The target is a bacterial ester cyclase. Its site consists mostly of loops, including L39 to M41, D91 to A97 and G134 to P137, together with D125 and a helical stretch carrying R126, L127 and F130.

Target sequence: MAADQHEALIRAYIDEVFNGHRVKALEKYWDEDLTSHWLGMETIHGLPAWRAAMEGFFAAFPDAAYTLDDMFFAGDRGVWRGHWQATQQGDWQGIAASGRNVTWTVIIIGRFAGGKLREDWVELDRLGLFQQLGCIPTGS

Starting minibinder, 80 residues: SEVESFIYELTKEEALEIIEKYKDLPSFKSMSQTYGNKKLYFYNFKLDPEDTGDEYYINLFIIEDEYGNLEIYLYIQIKR

In silico complex, binder last:
């Protein structure tokens, strides 16, 4: 079934890229002409731009570790929900390295075509992340 | 190698003045996100050190609640 293939692909993707930080391996998992949607940000088009974004992320968070919390697959879609733990040791999104330890949740919906990811939608607790980075005072 | 940081609470007028003054900088970026019943607006840019050699990272956060009330924070980091 296609769902079994898609689950295997995403588990390998998480292991090799999210946790192995092997950005060069992105072409195993993604179509060259991919689209990645990030709420409130410019949509990322194409593998070169996506590779650059992930290189920047791991440069800023060289110890980033992802924990998979849940996943499900149906038809040409998949969802994986998890959380990151990391220390900000480099500049990221206009914020200079803070040295802070942060954790945040992320939900990703992926669309598969030709046995690879073709498109995804990324949702994260951005406000909580900025609070942990020390940019915004916490409410309590 | 140390980064000094400062947080200032701003008025809406002060935030708009900063955006207007710096919006044409090549480093100026903006984004927004609706999160539950709140909206987050995020602006950042870098100021070139003139005679100090310090890099200033400027981050402006505007958080709007469901009633339209704003919390506005200016986060400044100085990297030597």
């Amino acid at each position: 079934m296609a769902a079994d293939q898609h689950e295997a692909l995403i588990r390998a993707y998480i292991d090799e890229v999210f946790n192995g930080h092997r950005v060069k391996a992105l072409e195993k998992y993604w179509d060259e002409d991919l689209t990645s949607h990030w709420l409130g940000m410019e949509t990322i088009h194409g593998l070169p731009a996506w590779r650059a974004a992930m290189e920047g992320f791991f440069a800023a968070f060289p110890d980033a570790a992802y924990t998979l919390d849940d996943m499900f697959f149906a038809g040409d879609r998949g969802v994986w929900r998890g959380h990151w733990q990391a220390t900000q040791q480099g500049d990221w999104q206009g914020i200079a390295a803070s040295g802070r330890n942060v954790t945040w949740t992320v939900i990703i919906i992926g669309r598969f075509a030709g046995g690879k990811l073709r498109e995804d939608w990324v949702e994260l607790d951005r406000l909580g992340l900025f609070q942990q980075l020390g940019c915004i005072p916490t409410g309590s | 190698s140390e980064v000094e940081s400062f947080i200032y609470e701003l008025t809406k007028e002060e935030a708009l003045e900063i955006i207007e003054k710096y919006k044409d900088l090549p480093s100026f970026k903006s984004m927004s996100q609706t999160y539950g019943n709140k909206k987050l607006y995020f602006y950042n840019f870098k100021l070139d050190p003139e005679d100090t050699g310090d890099e200033y990272y400027i981050n402006l956060f505007i958080i709007e609640d469901e009633y339209g009330n704003l919390e506005i924070y200016l986060y400044i980091q100085i990297k030597r």

The binder meets this site with side chains from five strands. All structures and binding effects here are computed, and none has been tested by experiment.

Step 1 combines Y35Q and Y75F. Binder Y35 lies against target D125 and hydrogen-bonds to it, while Y75 rests on target G134 and C135. As a result of the pair, predicted affinity is gained, and this variant becomes the current lead. Q35 keeps the D125 bond and adds bonds to the backbone of target R126 and L127, while F75 keeps the tyrosine's contacts. An amide can both donate and accept hydrogen bonds, which may suit this spot, though neither mutation is tested alone.

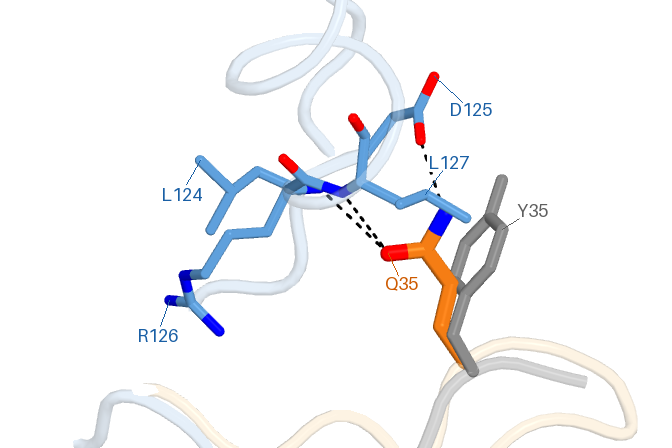
Y35Q beside target D125, R126 and L127, with the old side chain gray, the new one orange and target residues blue. In every panel, a dashed line is a polar contact in that particular model; the text goes by what most predictions agree on, which may be fewer bonds.

Step 2 tries I7F, L40E and F75Y. Binder I7 touches target P137, L40 touches L127, and F75 touches G134 and C135. Set against the current lead, the variant is a far weaker predicted binder. It has no reliable modeled placement, so contacts cannot explain the loss. Extra bulk near P137 or a charge beside the nonpolar L127 could be responsible.

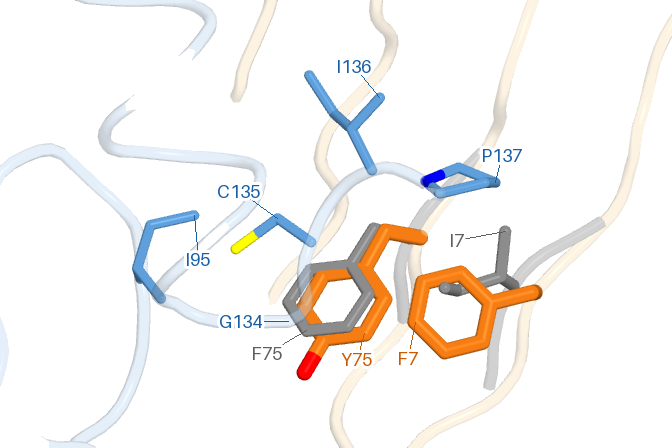
F75Y and I7F with target G134, C135, I136 and P137.

Step 3 makes I7L, Q35Y and F75N, replacing the binder residues that meet target P137, D125 to L127, and G134 and C135, respectively. Compared with the current lead, its computed binding is far inferior. L7 still reaches P137, and Y35 bonds to the target backbone but not to D125. N75 retains only C135, and binder N59 loses its bond to the target G94 backbone. The loss may reflect weaker anchoring at 35 and a missing ring at 75.

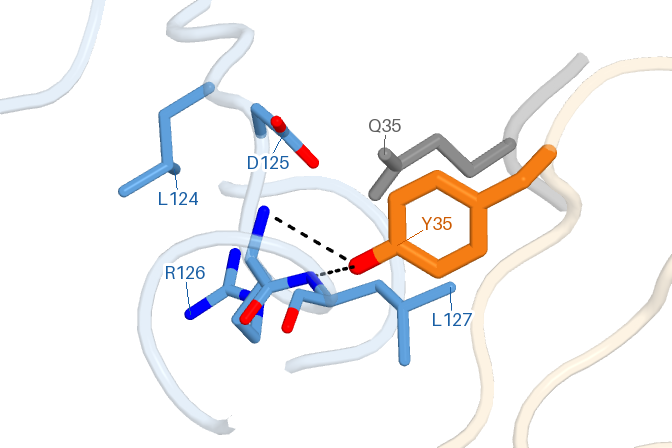
Q35Y with target L124, D125, R126 and L127.

Step 4 pairs Q33W with Y73W. Binder Q33 contacts target L39 and hydrogen-bonds to R126, and Y73 lies over target I136 and P137. This variant is predicted to bind better and becomes the current lead. W33 gives up the hydrogen bond but spans L39, R126 and F130, while W73 touches only P137. Binder Q35 also settles against target L127. A broad indole can cover both nonpolar side chains and the flank of an arginine, a plausible benefit, although W73 may contribute too.

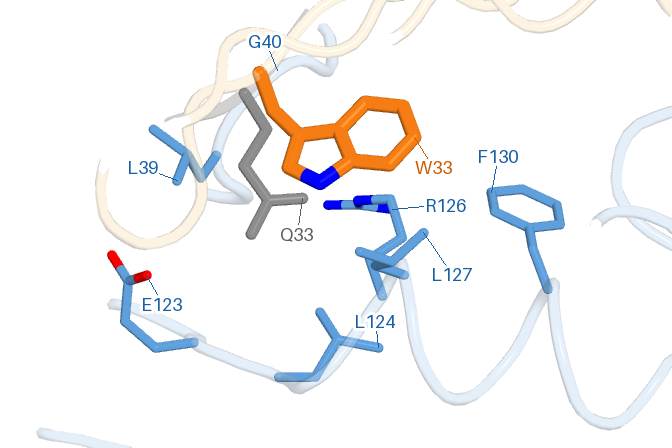
Q33W with target L39, R126 and F130.

Step 5 introduces Y57E and F75I. Binder Y57 hydrogen-bonds to target D91 and leans on A96, and F75 now touches I95 as well as G134 and C135. The prediction: a much worse binder. The model cannot place it with any certainty, so explanations are tentative. Glutamate would bring a negative charge near D91, and isoleucine lacks the flat face of a ring.

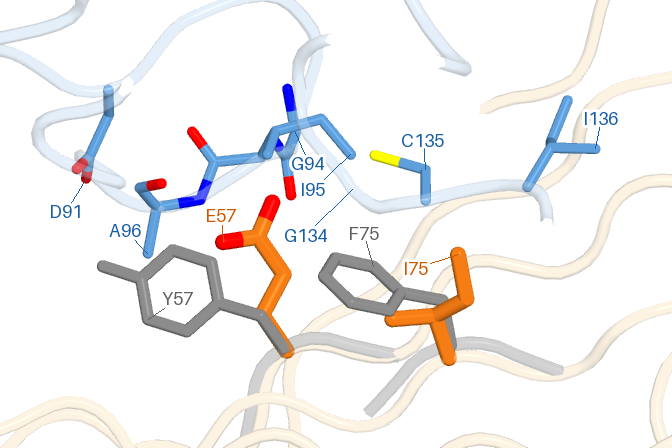
Y57E and F75I laid onto the earlier design's pose, near target D91, A96, G134 and C135.

Step 6 tests W33Q and Q35V. Binder W33 covers target L39, R126 and F130, while Q35 bonds to D125 and the L127 backbone. The mutant should bind far less avidly than the current lead. Q33 forms hydrogen bonds with L124 and R126 but misses F130, and V35 keeps only nonpolar contact with L127. Polar contacts at 33 apparently cannot make up for losing both the indole and the amide at 35.

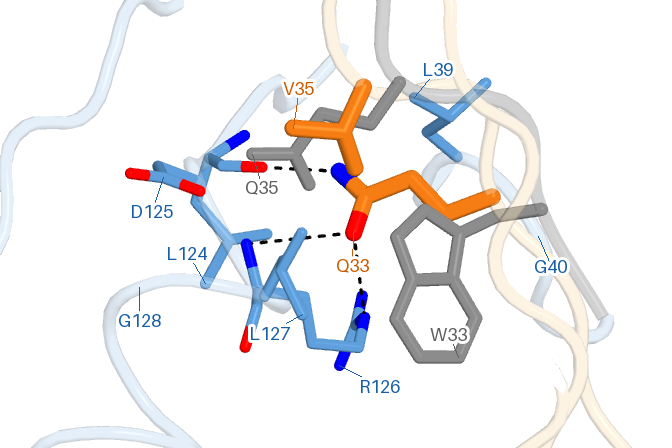
W33Q and Q35V with target L39, L124, D125, R126 and L127.

Step 7 combines F42I and Q77L. Binder F42 sits against target F130, and Q77 touches A96 and bonds to its backbone. With these mutations, much predicted affinity is lost. I42 and L77 keep the same neighbors, but leucine cannot form the hydrogen bond. Leaving that backbone group without a partner may be costly, as may a poorer fit against F130.

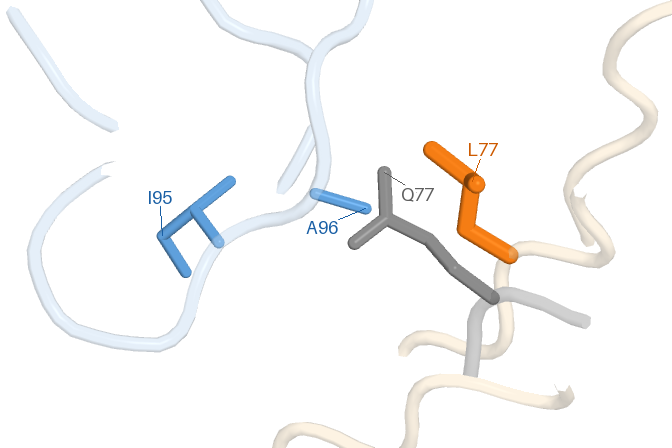
Q77L with target I95 and A96.

Step 8 makes F61V, F75Y and Q77L. Binder F61 bridges target F130, C135 and I136, F75 meets I95, G134 and C135, and Q77 bonds to the A96 backbone. Relative to the current lead, this is a weaker binder in the model. The binder shifts position, V61 reaches only I136, and the bonds to the A96 and G94 backbones disappear. Y75 gains a bond to the G134 backbone. Valine probably underfills the space at 61, though the shift blurs individual effects.

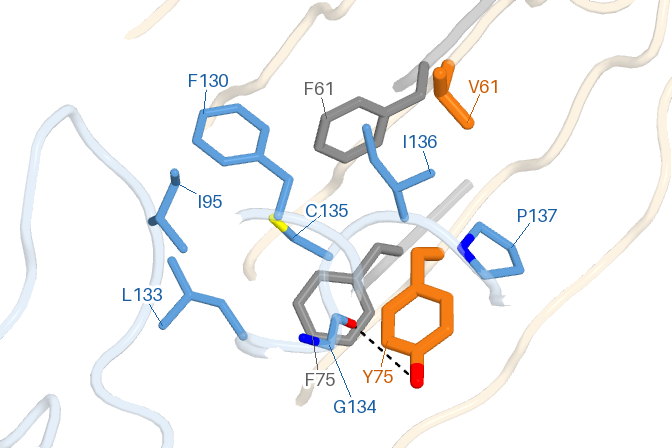
F75Y and F61V with target F130, G134, C135 and I136.

Step 9 tries F42I, N44D and Y57I. Binder F42 contacts target F130, N44 only grazes Q93 and G94, and Y57 engages D91 and A96. Set beside the current lead, its predicted binding proves far inferior. Contacts at 42 and 44 change little, but I57 loses D91 and only brushes G94 and A96. The tyrosine's reach and hydroxyl look important, although I42 is also shared with the loss in step 7.

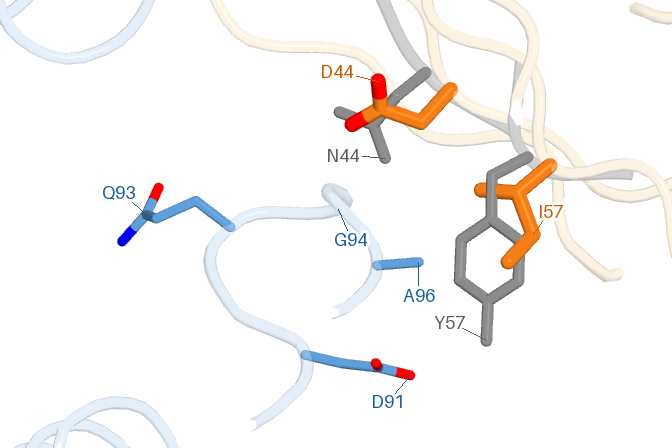
Y57I and N44D with target D91, Q93, G94 and A96.

Step 10 pairs W33Q with F75L. The outgoing rings cover target L39, R126 and F130, and I95, G134 and C135, respectively. In short, the variant is expected to bind much worse. Q33 again makes hydrogen bonds without reaching F130, and L75 touches only C135. Leucine gives the same reduced coverage as asparagine did, suggesting that shape matters at 75 and hydrophobicity alone is insufficient.

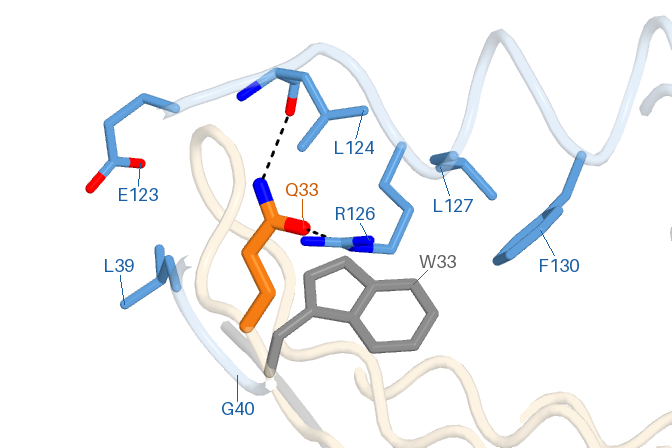
W33Q with target L39, L124, R126 and F130.

Step 11 introduces S32Y and Q77R. Binder S32 skims target G40, and Q77 bonds to the A96 backbone. The computed result: a worse binder. Y32 remains peripheral. R77 keeps the backbone bond and extends to target S98, but brings its positive charge close to target R100. That repulsion may outweigh the added contact.

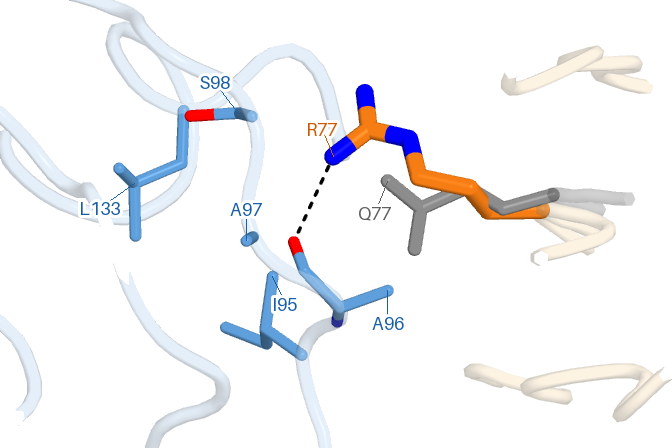
Q77R with target A96, A97 and S98.

Step 12 tests W33F and F75Y, changing the binder rings that face target L39, R126 and F130, and I95, G134 and C135. This mutant should bind less avidly than the current lead. F33 keeps R126 and F130 but trades L39 for M41, Y75 no longer touches I95, and binder Q35 eases off the L127 side chain. The smaller ring at 33 may span its patch less well, though its effect is not isolated.

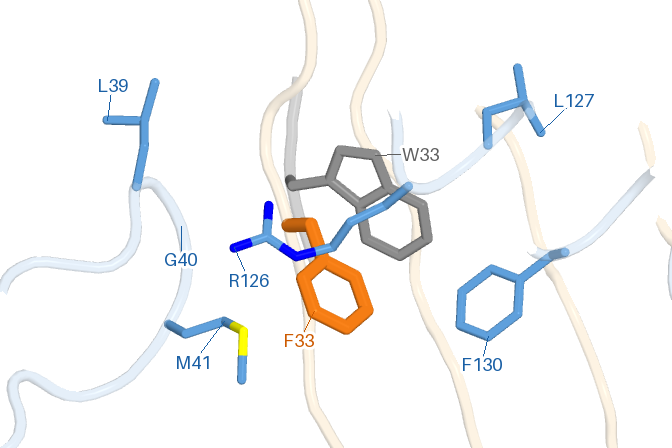
W33F with target L39, M41, R126 and F130.

Step 13 combines S32T and Q35K. Binder S32 has only a glancing contact with target G40, while Q35 bonds to D125 and the L127 backbone. The mutations bring a large loss of predicted affinity. T32 stays marginal, and K35 forms a salt bridge with D125 but loses the backbone bond. Lysine cannot accept a hydrogen bond, so complementary charge seems a poor substitute for the amide's dual role.

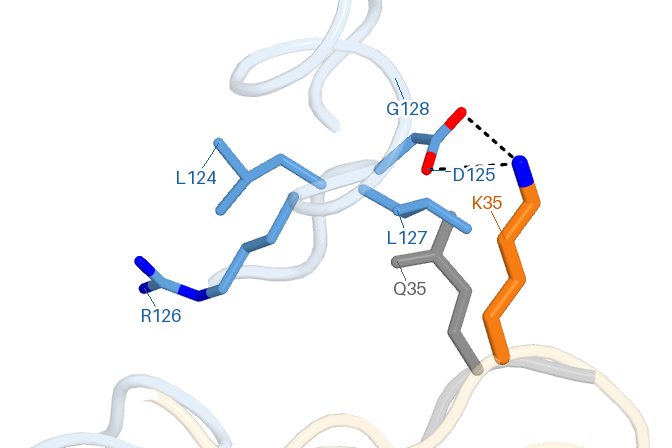
Q35K with target D125, R126 and L127.

Step 14 makes S32F, F42R and F75Y. Binder S32 grazes target G40, F42 lies against F130, and F75 meets I95, G134 and C135. Against the current lead, the variant is a stronger predicted binder and takes its place. R42 keeps F130 and adds a bond to the target Q93 backbone, while F32 stays peripheral and Y75 keeps G134 and C135. Binder I7 gains target I136, and M31 gains F130. Arginine's long stem and polar tip plausibly serve both of its neighbors, but the gain belongs to the combination.

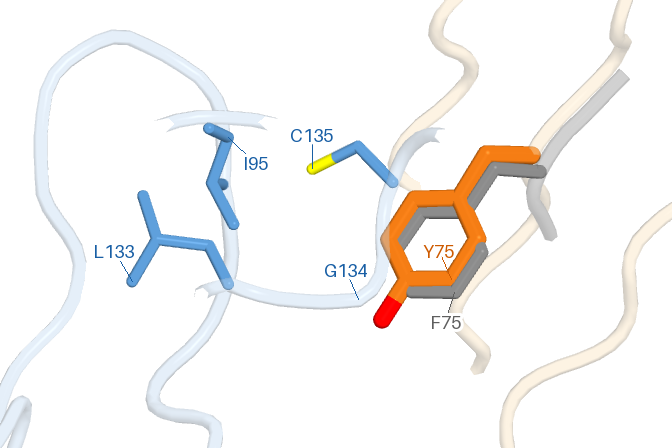
F75Y with target I95, G134 and C135.

Step 15 tries Q35I and N44Y. Binder Q35 bonds to target D125 and the L127 backbone, and N44 lies at the fringe of Q93 and G94. Compared with the current lead, modeled binding is far inferior. Y44 rests on G94, but I35 loses the hydrogen bonds, and the contacts just gained by I7 and M31 vanish. As with valine, touching L127 seems insufficient without the polar links.

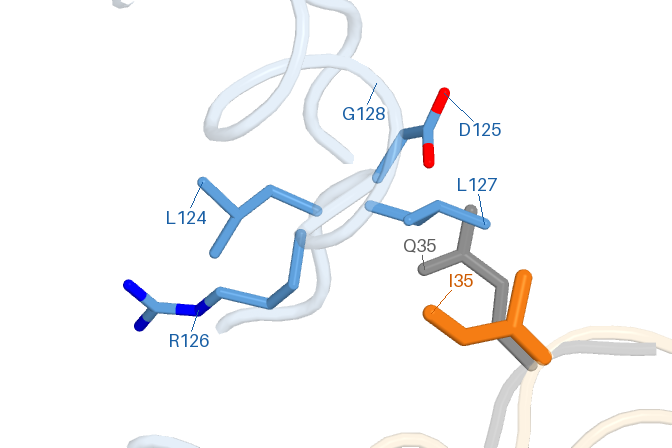
Q35I with target D125, R126 and L127.

Step 16 introduces W33E, W73Y and Y75N. Binder W33 spans target L39, R126 and F130, W73 rests on P137, and Y75 covers G134 and C135. Here the prediction is much worse binding. E33 forms a salt bridge with R126 but leaves F130, Y73 regains I136, and N75 holds only C135. Binder Q35 also loses its D125 bond. The new charge pair apparently cannot offset the lost aromatic coverage.

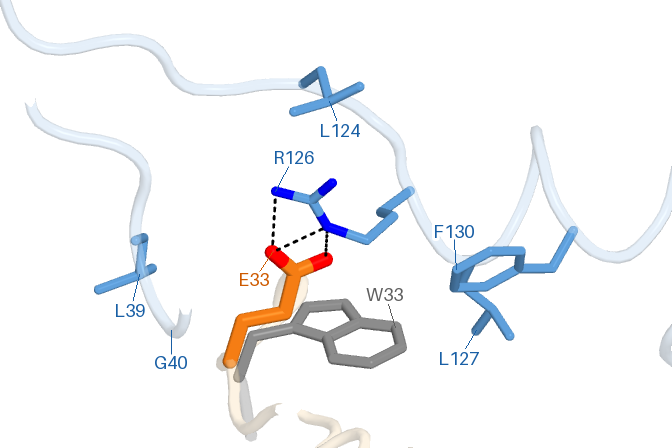
W33E with target L39, R126 and F130.

The best design overall comes from step 14. It carries S32F, Q33W, Y35Q, F42R and Y73W, with position 75 back to tyrosine. It is predicted to bind far better than the start, with a confidently modeled interface.

Final sequence: SEVESFIYELTKEEALEIIEKYKDLPSFKSMFWTQGNKKLYRYNFKLDPEDTGDEYYINLFIIEDEYGNLEIWLYIQIKR

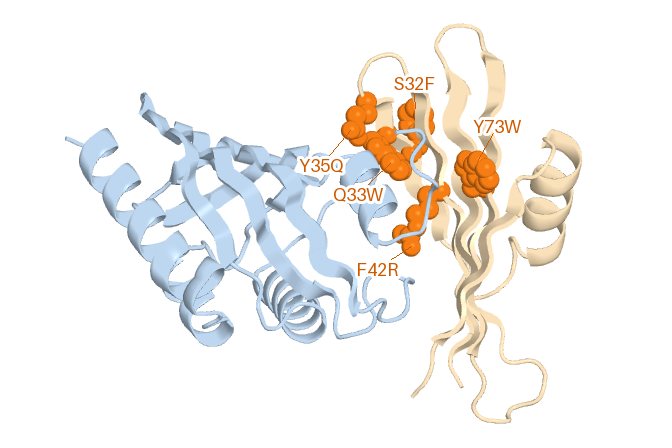
The final complex, with the target pale blue, the binder pale orange and side chains that differ from the start as orange spheres.

The predictions favor broad aromatic coverage combined with well-placed hydrogen bonds, though mutations always came in groups, so each preference is an inference. On the binder, tryptophan suits 33, across target L39, R126 and F130. Phenylalanine suits 61, against F130, C135 and I136, and either phenylalanine or tyrosine suits 75, over G134 and C135. Nonpolar I7, L40 and I63, along with W73, complete the cover of target L127, I136 and P137.

The favored polar contacts are binder Q35 to target D125 and the L127 backbone, R42 to the Q93 backbone, N59 to the G94 backbone, Q77 to the A96 backbone, and Y57 and K79 to D91. Binder positions 32 and 44 contribute little direct contact. The models discourage giving up the rings at 33, 57, 61 or 75, replacing the amides at 35 or 77 with nonpolar side chains, and placing like charges near target D91 or R100. They also disfavor trading the indole at 33 or the amide at 35 for a salt bridge.